Engineer: The target is the assimilatory nitrite reductase [NAD(P)H] small subunit: MAGWEAVCRVGEIPEGEGRTFRIRGLEVAVFNDGGRFSAILDRCPHAGGSLGSGWVEDGTAVCPLHYWRFRLDDGRCVAGGGGGVPGFDCEVRDGRVWLST

The starting antibody Fv, numbered sequentially along each chain, is: VH: QVQLQQSGPELVRPGVSVKISCKGSGHTSKVDLMHWVRQSHVKSLEWIGVINENTGAINYNQRFKGKATMTVDKSSSTAYLELARLTSEDSAIYYCSRFTIGRSKWSRYWGQGTTLTVSS VL: DIMLTQSPLSLPVSLGDQASISCRSSQGSGSGDADNNLEWYLQKPGQSPKLLIYKASKRRSGVPDRFSGSGSGTDFILKISRVEAEDLGVYYCFQIVGDNFTFGGGTKLEIK

Predicted starting complex, target first:
């Protein structure tokens, strides 16, 4: 697949958690939301916190520093100061999580 | 299983700085966030800030910016709270509190507290 | 400014009574469901606070089921269905309000 990289196996990201991966010079947070995998930019725009060190709640990534929330499907900030983070295409194939930047 | 051990009590003069340590045992690779909290008779529990122990990213309570400095030393699994230009209003018990999440459950462990007395 | 207000400040009870403690935020943490991240703590004399409830309503492992939390938005309640002697102490709520995590002022649960 052109432009896609496998970053981990699905089991490496527990349900409701995220992990941060470096891809093409970017840090990207990947989340397991009920077996659905989503990816957004890791850096929270508020204070530069790591979204991948946070958790999933109701289809959002929660930043652990300020509890700002970003929708996993499009990266929009839905709790906090507004704005958002870029999203990335994320797919599961053959038990692996793939990212396209 | 995870224990947080704080440094001992401090009795200091006004105007100086103090640095309180919080050392974890039984390190974890989960979400690693250290909160600092103080408790005085007058103001009860006050949140000072939170530091991500892995990245060093910080959120300070605005009331403590310029007063408090949080740092971590990952090699020793020790978090530090430095308090500057102390006054009697800074006399309190200072706690560290580690937040962790695993399998969608939150947990929080507290240190035993460090009593700071600023003599007047 | 931004506050997390508990009531009552003191709650005298007899053992076996139901107790109810309120926590109210002066503003929500933002739009959406982020306010479900409210925590309740019990602090006994000479001890650190101990977590009882997280995400407004979830009991920490080992917390008896006589403790229950509810609420959302700006209004949250902790209930104790039958107060026991081991439940006495000071209760605190804790939530992010604006950009700051904030404790409520505390509610002392004590025997009449």
């Amino acid at each position: 697949m052109a432009g896609w990289e496998a970053v981990c196996r699905v089991g490496e990201i527990p349900e409701g958690e995220g992990r941060t991966f470096r891809i093409r010079g970017l840090e990207v947070a990947v989340f397991n939301d009920g077996g659905r995998f989503s990816a957004i930019l890791d850096r929270c725009p508020h204070a530069g916190g790591s979204l991948g060190s946070g958790w999933v709640e109701d289809g959002t990534a929660v930043c652990p520093l300020h509890y700002w929330r970003f929708r996993l499907d499009d990266g929009r900030c839905v709790a906090g100061g507004g704005g958002g983070v870029p999203g990335f295409d994320c797919e599961v194939r053959d038990g692996r999580v793939w990212l396209s930047t | 299983q995870v224990q947080l051990q704080q440094s001992g009590p401090e009795l200091v003069r006004p105007g100086v700085s103090v640095k309180i340590s919080c050392k974890g045992s039984g390190h974890t690779s989960k979400v690693d966030l250290m909160h600092w909290v103080r408790q005085s008779h007058v103001k009860s529990l006050e949140w000072i800030g939170v530091i991500n122990e892995n990245t060093g990213a910080i959120n300070y309570n605005q009331r403590f910016k310029g007063k408090a400095t949080m740092t971590v030393d990952k090699s020793s699994s020790t978090a530090y709270l430095e308090l500057a230009r102390l006054t009697s209003e800074d006399s309190a018990i200072y706690y560290c509190s580690r937040f962790t999440i695993g399998r969608s459950k939150w947990s929080r462990y507290w240190g035993q507290g460090t009593t700071l007395t600023v003599s007047s | 400014d931004i506050m997390l207000t508990q009531s009552p400040l003191s709650l005298p009870v007899s053992l076996g009574d139901q107790a109810s403690i309120s926590c109210r935020s002066s503003q929500g943490s933002g739009s959406g469901d982020a306010d479900n991240n409210l925590e309740w703590y019990l602090q006994k004399p000479g001890q650190s606070p101990k977590l009882l409830i997280y995400k407004a309503s979830k009991r920490r492992s080992g917390v008896p089921d006589r403790f229950s939390g509810s609420g959302s938005g700006t209004d949250f309640i902790l209930k104790i269905s039958r107060v026991e002697a081991e439940d006495l102490g000071v209760y605190y709520c804790f939530q992010i309000v604006g950009d700051n995590f904030t404790f409520g002022g505390g509610t002392k649960l004590e025997i009449k």

All structures and binding effects here are computed predictions, not measurements.

Take heavy F99L with light D33G. Which way does this mutant shift affinity?

Analyst: The starting design, our reference, has no reliable pose, so neither original residue has known contacts. Predicted affinity drops. The mutant doesn't settle either, leaving no contacts to explain why.

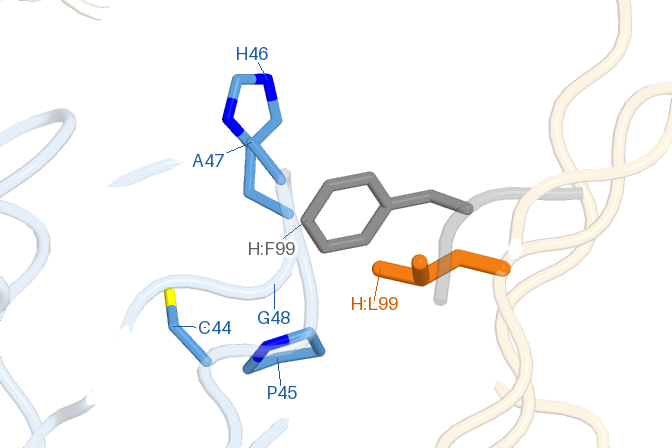
Heavy F99L near target P45 and H46, with the old binder overlaid on the new pose (old side chain gray, new orange, target residues blue). In every panel, a dashed line is a polar contact in that particular model; the discussion ignores those that don't recur across predictions.

Engineer: Does heavy A57I/W106K bind more tightly than the reference?

Analyst: No, it is predicted to bind less tightly, and its placement stays uncertain.

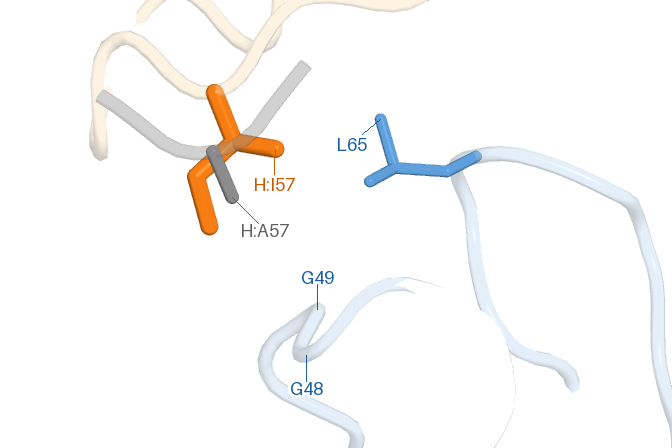
Heavy A57I with target G48, G49 and L65.

Engineer: Does light E39D, a shorter acid in CDR-L1, do anything?

Analyst: Yes, it weakens predicted binding. With no dependable pose, the cause is unclear.

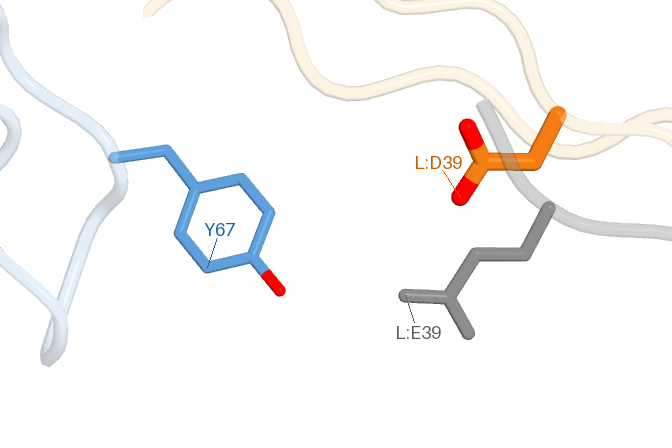
Light E39D with target Y67.

Engineer: Is heavy N59I, in CDR-H2, an improvement?

Analyst: No, it's a predicted step backward, again without a defined interface.

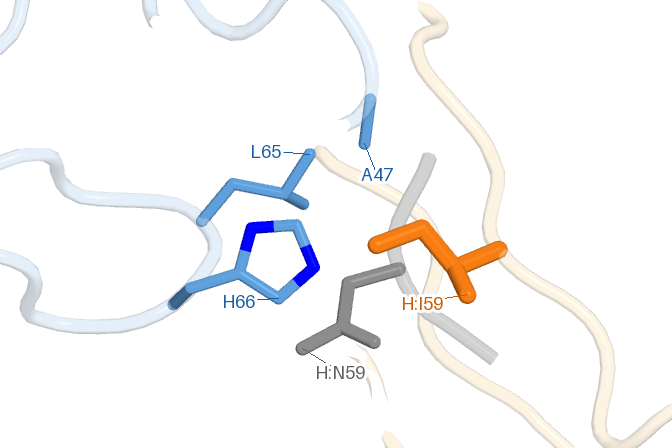
Heavy N59I with target A47, L65 and H66.

Engineer: Which way does heavy S104L with light N36R/D99S/F101H move affinity?

Analyst: Downward, by prediction. The complex remains unresolved, so the starting design stays the reference.

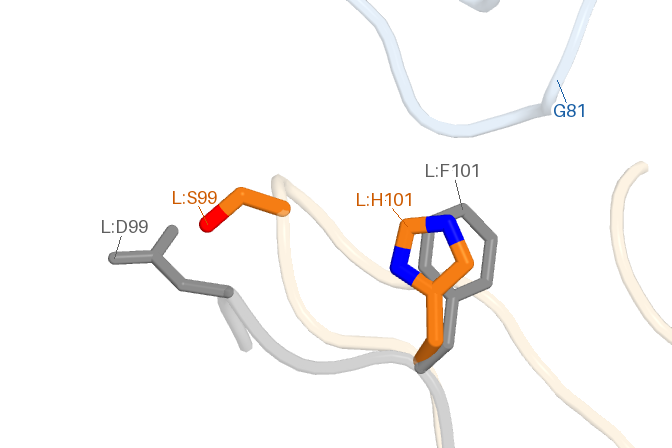
Light D99S/F101H near target G81, with the old binder overlaid on the new pose.

Engineer: Does heavy A57E with light D35Y bind more tightly?

Analyst: Yes, far more tightly in the prediction, and a defined pose appears. Heavy E57 forms a salt bridge with target R43, hydrogen-bonds to the S50 backbone and rests against G49. Light Y35 lies against target R69, V78 and A79. A charge pair and a broad aromatic contact plausibly anchor both chains, though I can't divide the credit. This becomes the reference.

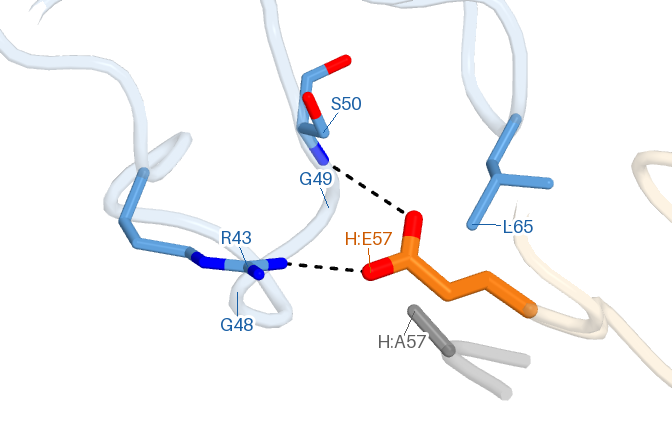
Heavy A57E with target R43, G49 and S50.

Engineer: Heavy N52 hydrogen-bonds to target S53, and light F101 sits against target Y67. Does heavy N52I with light F101W change anything?

Analyst: Yes, it greatly weakens predicted binding. Heavy I52 touches target P64 and L65, but its side chain cannot hydrogen-bond. Light W101 still meets Y67, while heavy K30, V31 and E57 each lose a contact. The missing bond or the bulkier ring could be responsible.

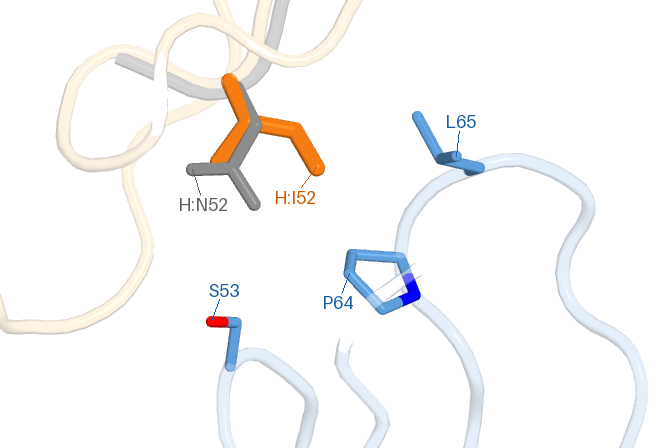
Heavy N52I with target S53, P64 and L65.

Engineer: Heavy N59 hydrogen-bonds to target H66 and the L65 backbone, and heavy F99 contacts target W55. Is heavy N59T/F99I an improvement?

Analyst: No, it's a large predicted setback, and the pose is no longer reliable. Threonine may be too short for those bonds, and isoleucine lacks a flat ring to lay against tryptophan.

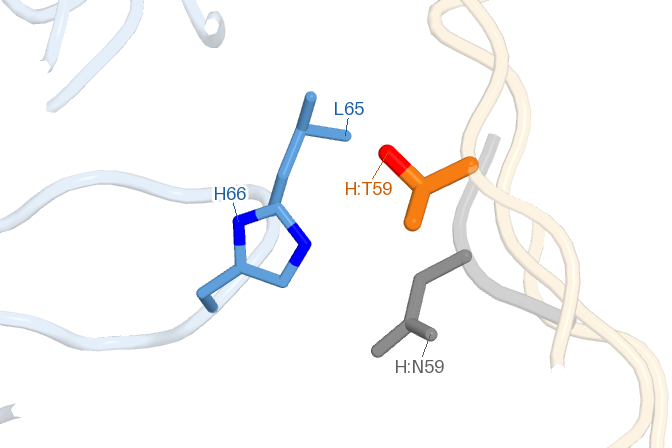
Heavy N59T with target L65 and H66.

Engineer: Heavy K30 touches target E17, bonds to the G52 backbone and sits near the like-charged R19. Heavy I101 touches target W55. Where does heavy K30H/I101V take affinity?

Analyst: Upward; affinity likely rises. Heavy H30 hydrogen-bonds to target R19 and the backbones of G18, G52 and G54, while heavy V101 keeps the W55 contact. Trading repulsion for hydrogen bonds is a plausible reason, although the substitutions aren't separated. Both enter the reference.

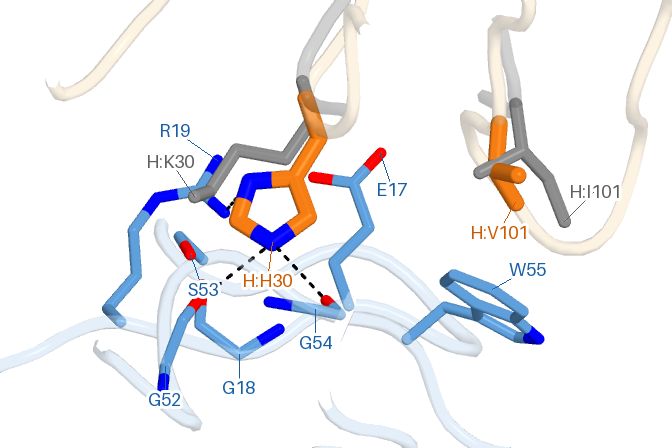
Heavy K30H/I101V with target E17, G18, R19, G52 and W55.

Engineer: Heavy N52 has its bond to target S53. Does heavy N52H alone bind more tightly?

Analyst: Yes, tighter binding is predicted. Histidine bonds to the S53 backbone and also presses against S53 and P64, so it seems to supply both polarity and packing. Heavy W106 gains contact with target W55, though heavy H30 loses its G54 bond. This is the new reference.

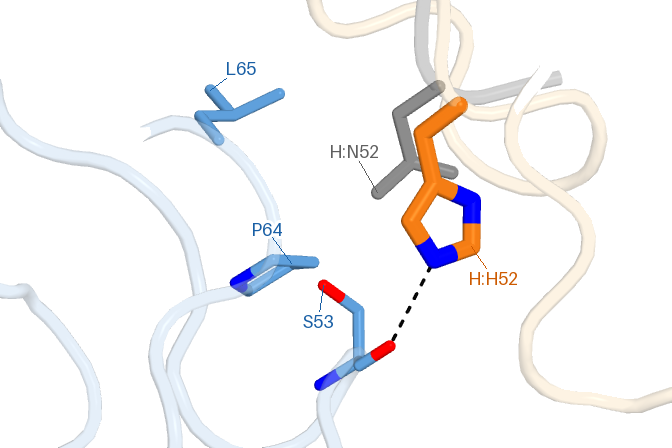
Heavy N52H with target S53, P64 and L65.

Engineer: Light I96 touches target H66 and Y67, and light F101 also touches Y67. Does light I96T/F101D have any effect?

Analyst: Yes, predicted binding weakens sharply. Light T96 keeps only Y67, and light D101 hardly reaches it. The pose shifts, and heavy N59 loses its bond to H66. This patch probably needs nonpolar cover, which small polar residues provide poorly.

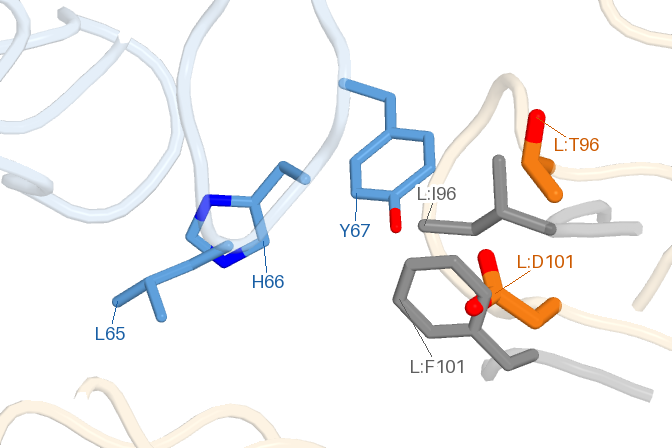
Light I96T/F101D with target L65, H66 and Y67.

Engineer: Heavy W106 contacts target W55. Light G30 grazes target G80, light G32 grazes V78 and A79, and light N37 meets Y67. Is heavy W106R with light G30L/G32S/N37D an improvement?

Analyst: Yes, a predicted improvement. Heavy R106 forms a salt bridge with target E57. Light D37 forms another with target R69 while keeping Y67. Light L30 nestles against target Y67, W68 and G80, and light S32 has no lasting contact. Complementary charges and added nonpolar contact may both help. All four carry forward into the reference.

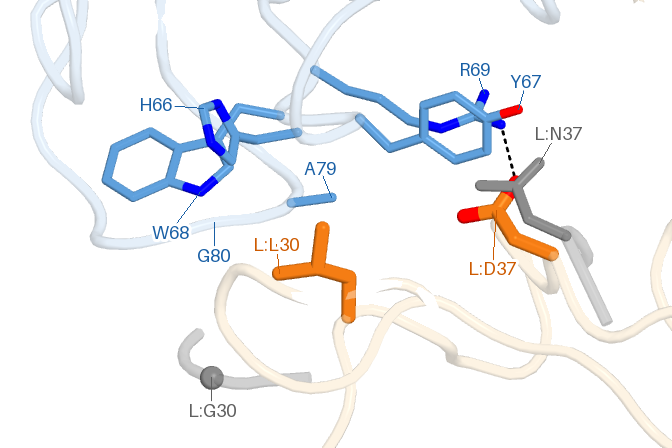
Light G30L/N37D with target Y67, W68, R69 and G80, with the old binder overlaid on the new pose.

Engineer: Heavy H52 engages target S53 and P64, while light D99 bonds to target H46 and touches H66. Which direction for heavy H52D with light D99G?

Analyst: Steeply downward in predicted affinity. Heavy D52 only brushes target P64 and L65, and light G99 scarcely meets H66. Both positions lose their hydrogen bonds, and heavy E57 and N59 each lose one too, which probably loosens the interface.

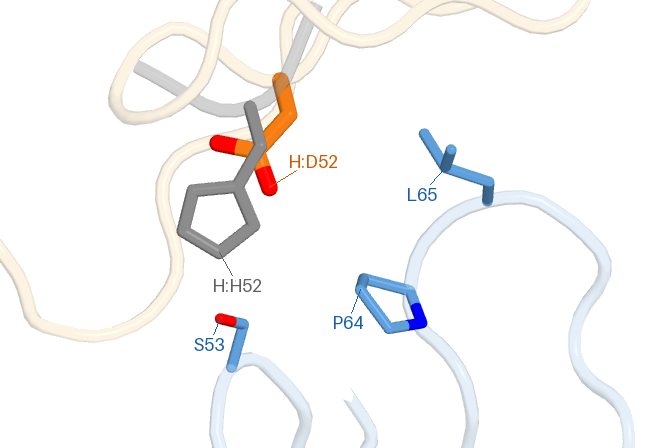
Heavy H52D with target S53, P64 and L65.

Engineer: Heavy T55 grazes target S53, and light F101 rests on target Y67. Does heavy T55K with light F101I bind more tightly?

Analyst: No, it's expected to bind far less tightly. Heavy K55 gains packing against S53, but light I101 loses steady contact, and light L30 and D37 also leave Y67. Phenylalanine may help organize that cluster, though it was never replaced alone.

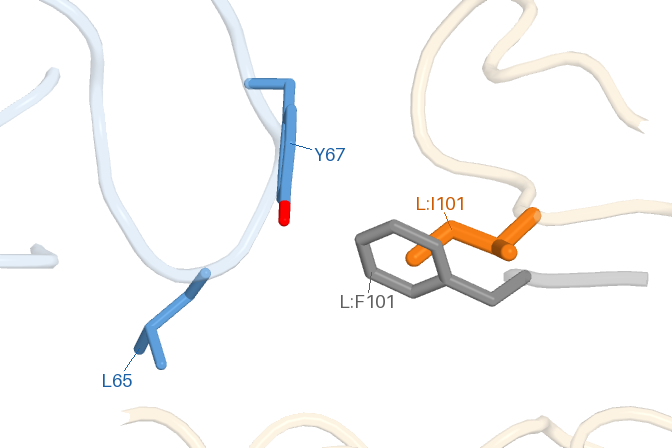
Light F101I with target L65 and Y67.

Engineer: Heavy H30 touches target E17 and R19 and bonds to the G18 and G52 backbones. Heavy R106 pairs with target E57. Does heavy H30P/R106I matter?

Analyst: Yes, it weakens predicted binding greatly. Heavy P30 retains only the E17 contact, and heavy I106, being uncharged, cannot keep the salt bridge. Both losses could contribute.

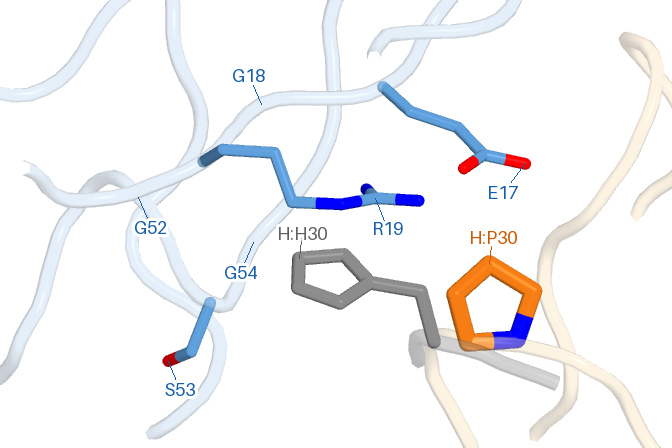
Heavy H30P with target E17, G18, R19 and G52.

Engineer: Is heavy H30P alone, at that same site, an improvement on the reference?

Analyst: No, it's a predicted step backward, though smaller than the pair's. Proline again touches only target E17 and cannot donate hydrogen bonds; a new salt bridge from heavy R103 to E17 apparently doesn't compensate. The comparison suggests that heavy H30 and R106 each contribute.

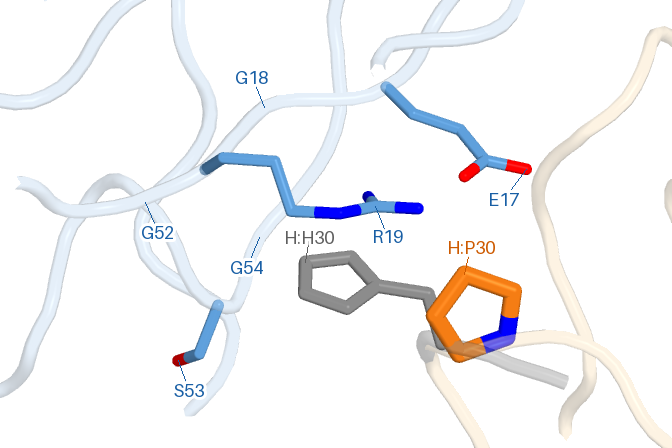
Heavy H30P with target E17, G18, R19 and G52.

Engineer: Light I96 contacts target H66 and Y67, and light D99 engages target H46 and H66. Which way does light I96Y/D99E shift affinity?

Analyst: Downward; affinity likely falls. Light Y96 keeps both partners, and light E99 still bonds to H46 but packs there instead of on H66. Heavy N59 loses its H66 bond. The larger side chains may disturb a close fit.

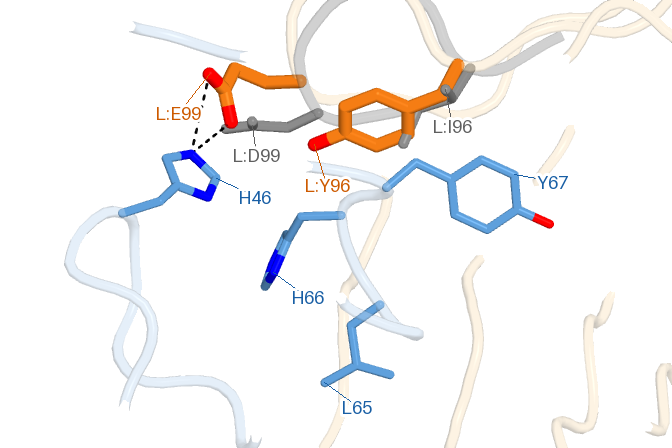
Light I96Y/D99E with target H46, H66 and Y67.

Engineer: Heavy V50 skims target L65, heavy H52 holds S53 and P64, and heavy F99 meets W55. Light D37 contacts target Y67 and pairs with R69. Does heavy V50F/H52T/F99V with light D37L bind more tightly?

Analyst: No, far less tightly by prediction, with no trustworthy pose. It removes two rings and a salt bridge while adding bulk, so no single cause stands out.

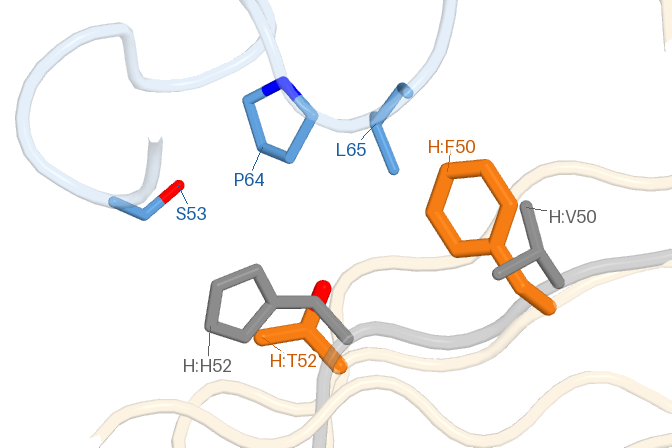
Heavy V50F/H52T with target S53, P64 and L65, with the mutant overlaid on the earlier design's pose.

Engineer: Which design comes out best overall?

Analyst: The one carrying heavy K30H/N52H/A57E/I101V/W106R and light G30L/G32S/D35Y/N37D. It has a confident modelled interface and is predicted to bind far better than the start. Its sequence is: VH: QVQLQQSGPELVRPGVSVKISCKGSGHTSHVDLMHWVRQSHVKSLEWIGVIHENTGEINYNQRFKGKATMTVDKSSSTAYLELARLTSEDSAIYYCSRFTVGRSKRSRYWGQGTTLTVSS VL: DIMLTQSPLSLPVSLGDQASISCRSSQGSLSSDAYNDLEWYLQKPGQSPKLLIYKASKRRSGVPDRFSGSGSGTDFILKISRVEAEDLGVYYCFQIVGDNFTFGGGTKLEIK

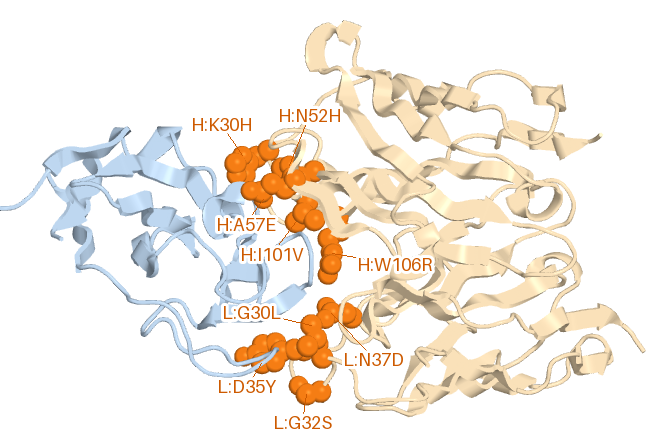
The whole final complex, with the target pale blue, the binder pale orange and side chains that differ from the start as orange spheres.

Engineer: What does this target want from a binder?

Analyst: The predictions favor matched charges: acids at heavy 57 and light 37 for target R43 and R69, and bases at heavy 106 and light 55 for target E57, with the latter also reaching D58. They favor histidines at heavy 30 and 52, which both pack and bond to the target's backbone. Heavy N59 and light D99 supply short polar groups for target H66 and H46.

Nonpolar cover comes from heavy V31, F99 and V101 on target W55, light L30, I96 and F101 around target Y67, and light Y35 beside target V78.

The predictions disfavor proline at heavy 30. With less certainty, since the substitutions came in groups, they also argue against stripping those charges or hydrogen bonds, replacing either phenylalanine, or enlarging light 96 and 99.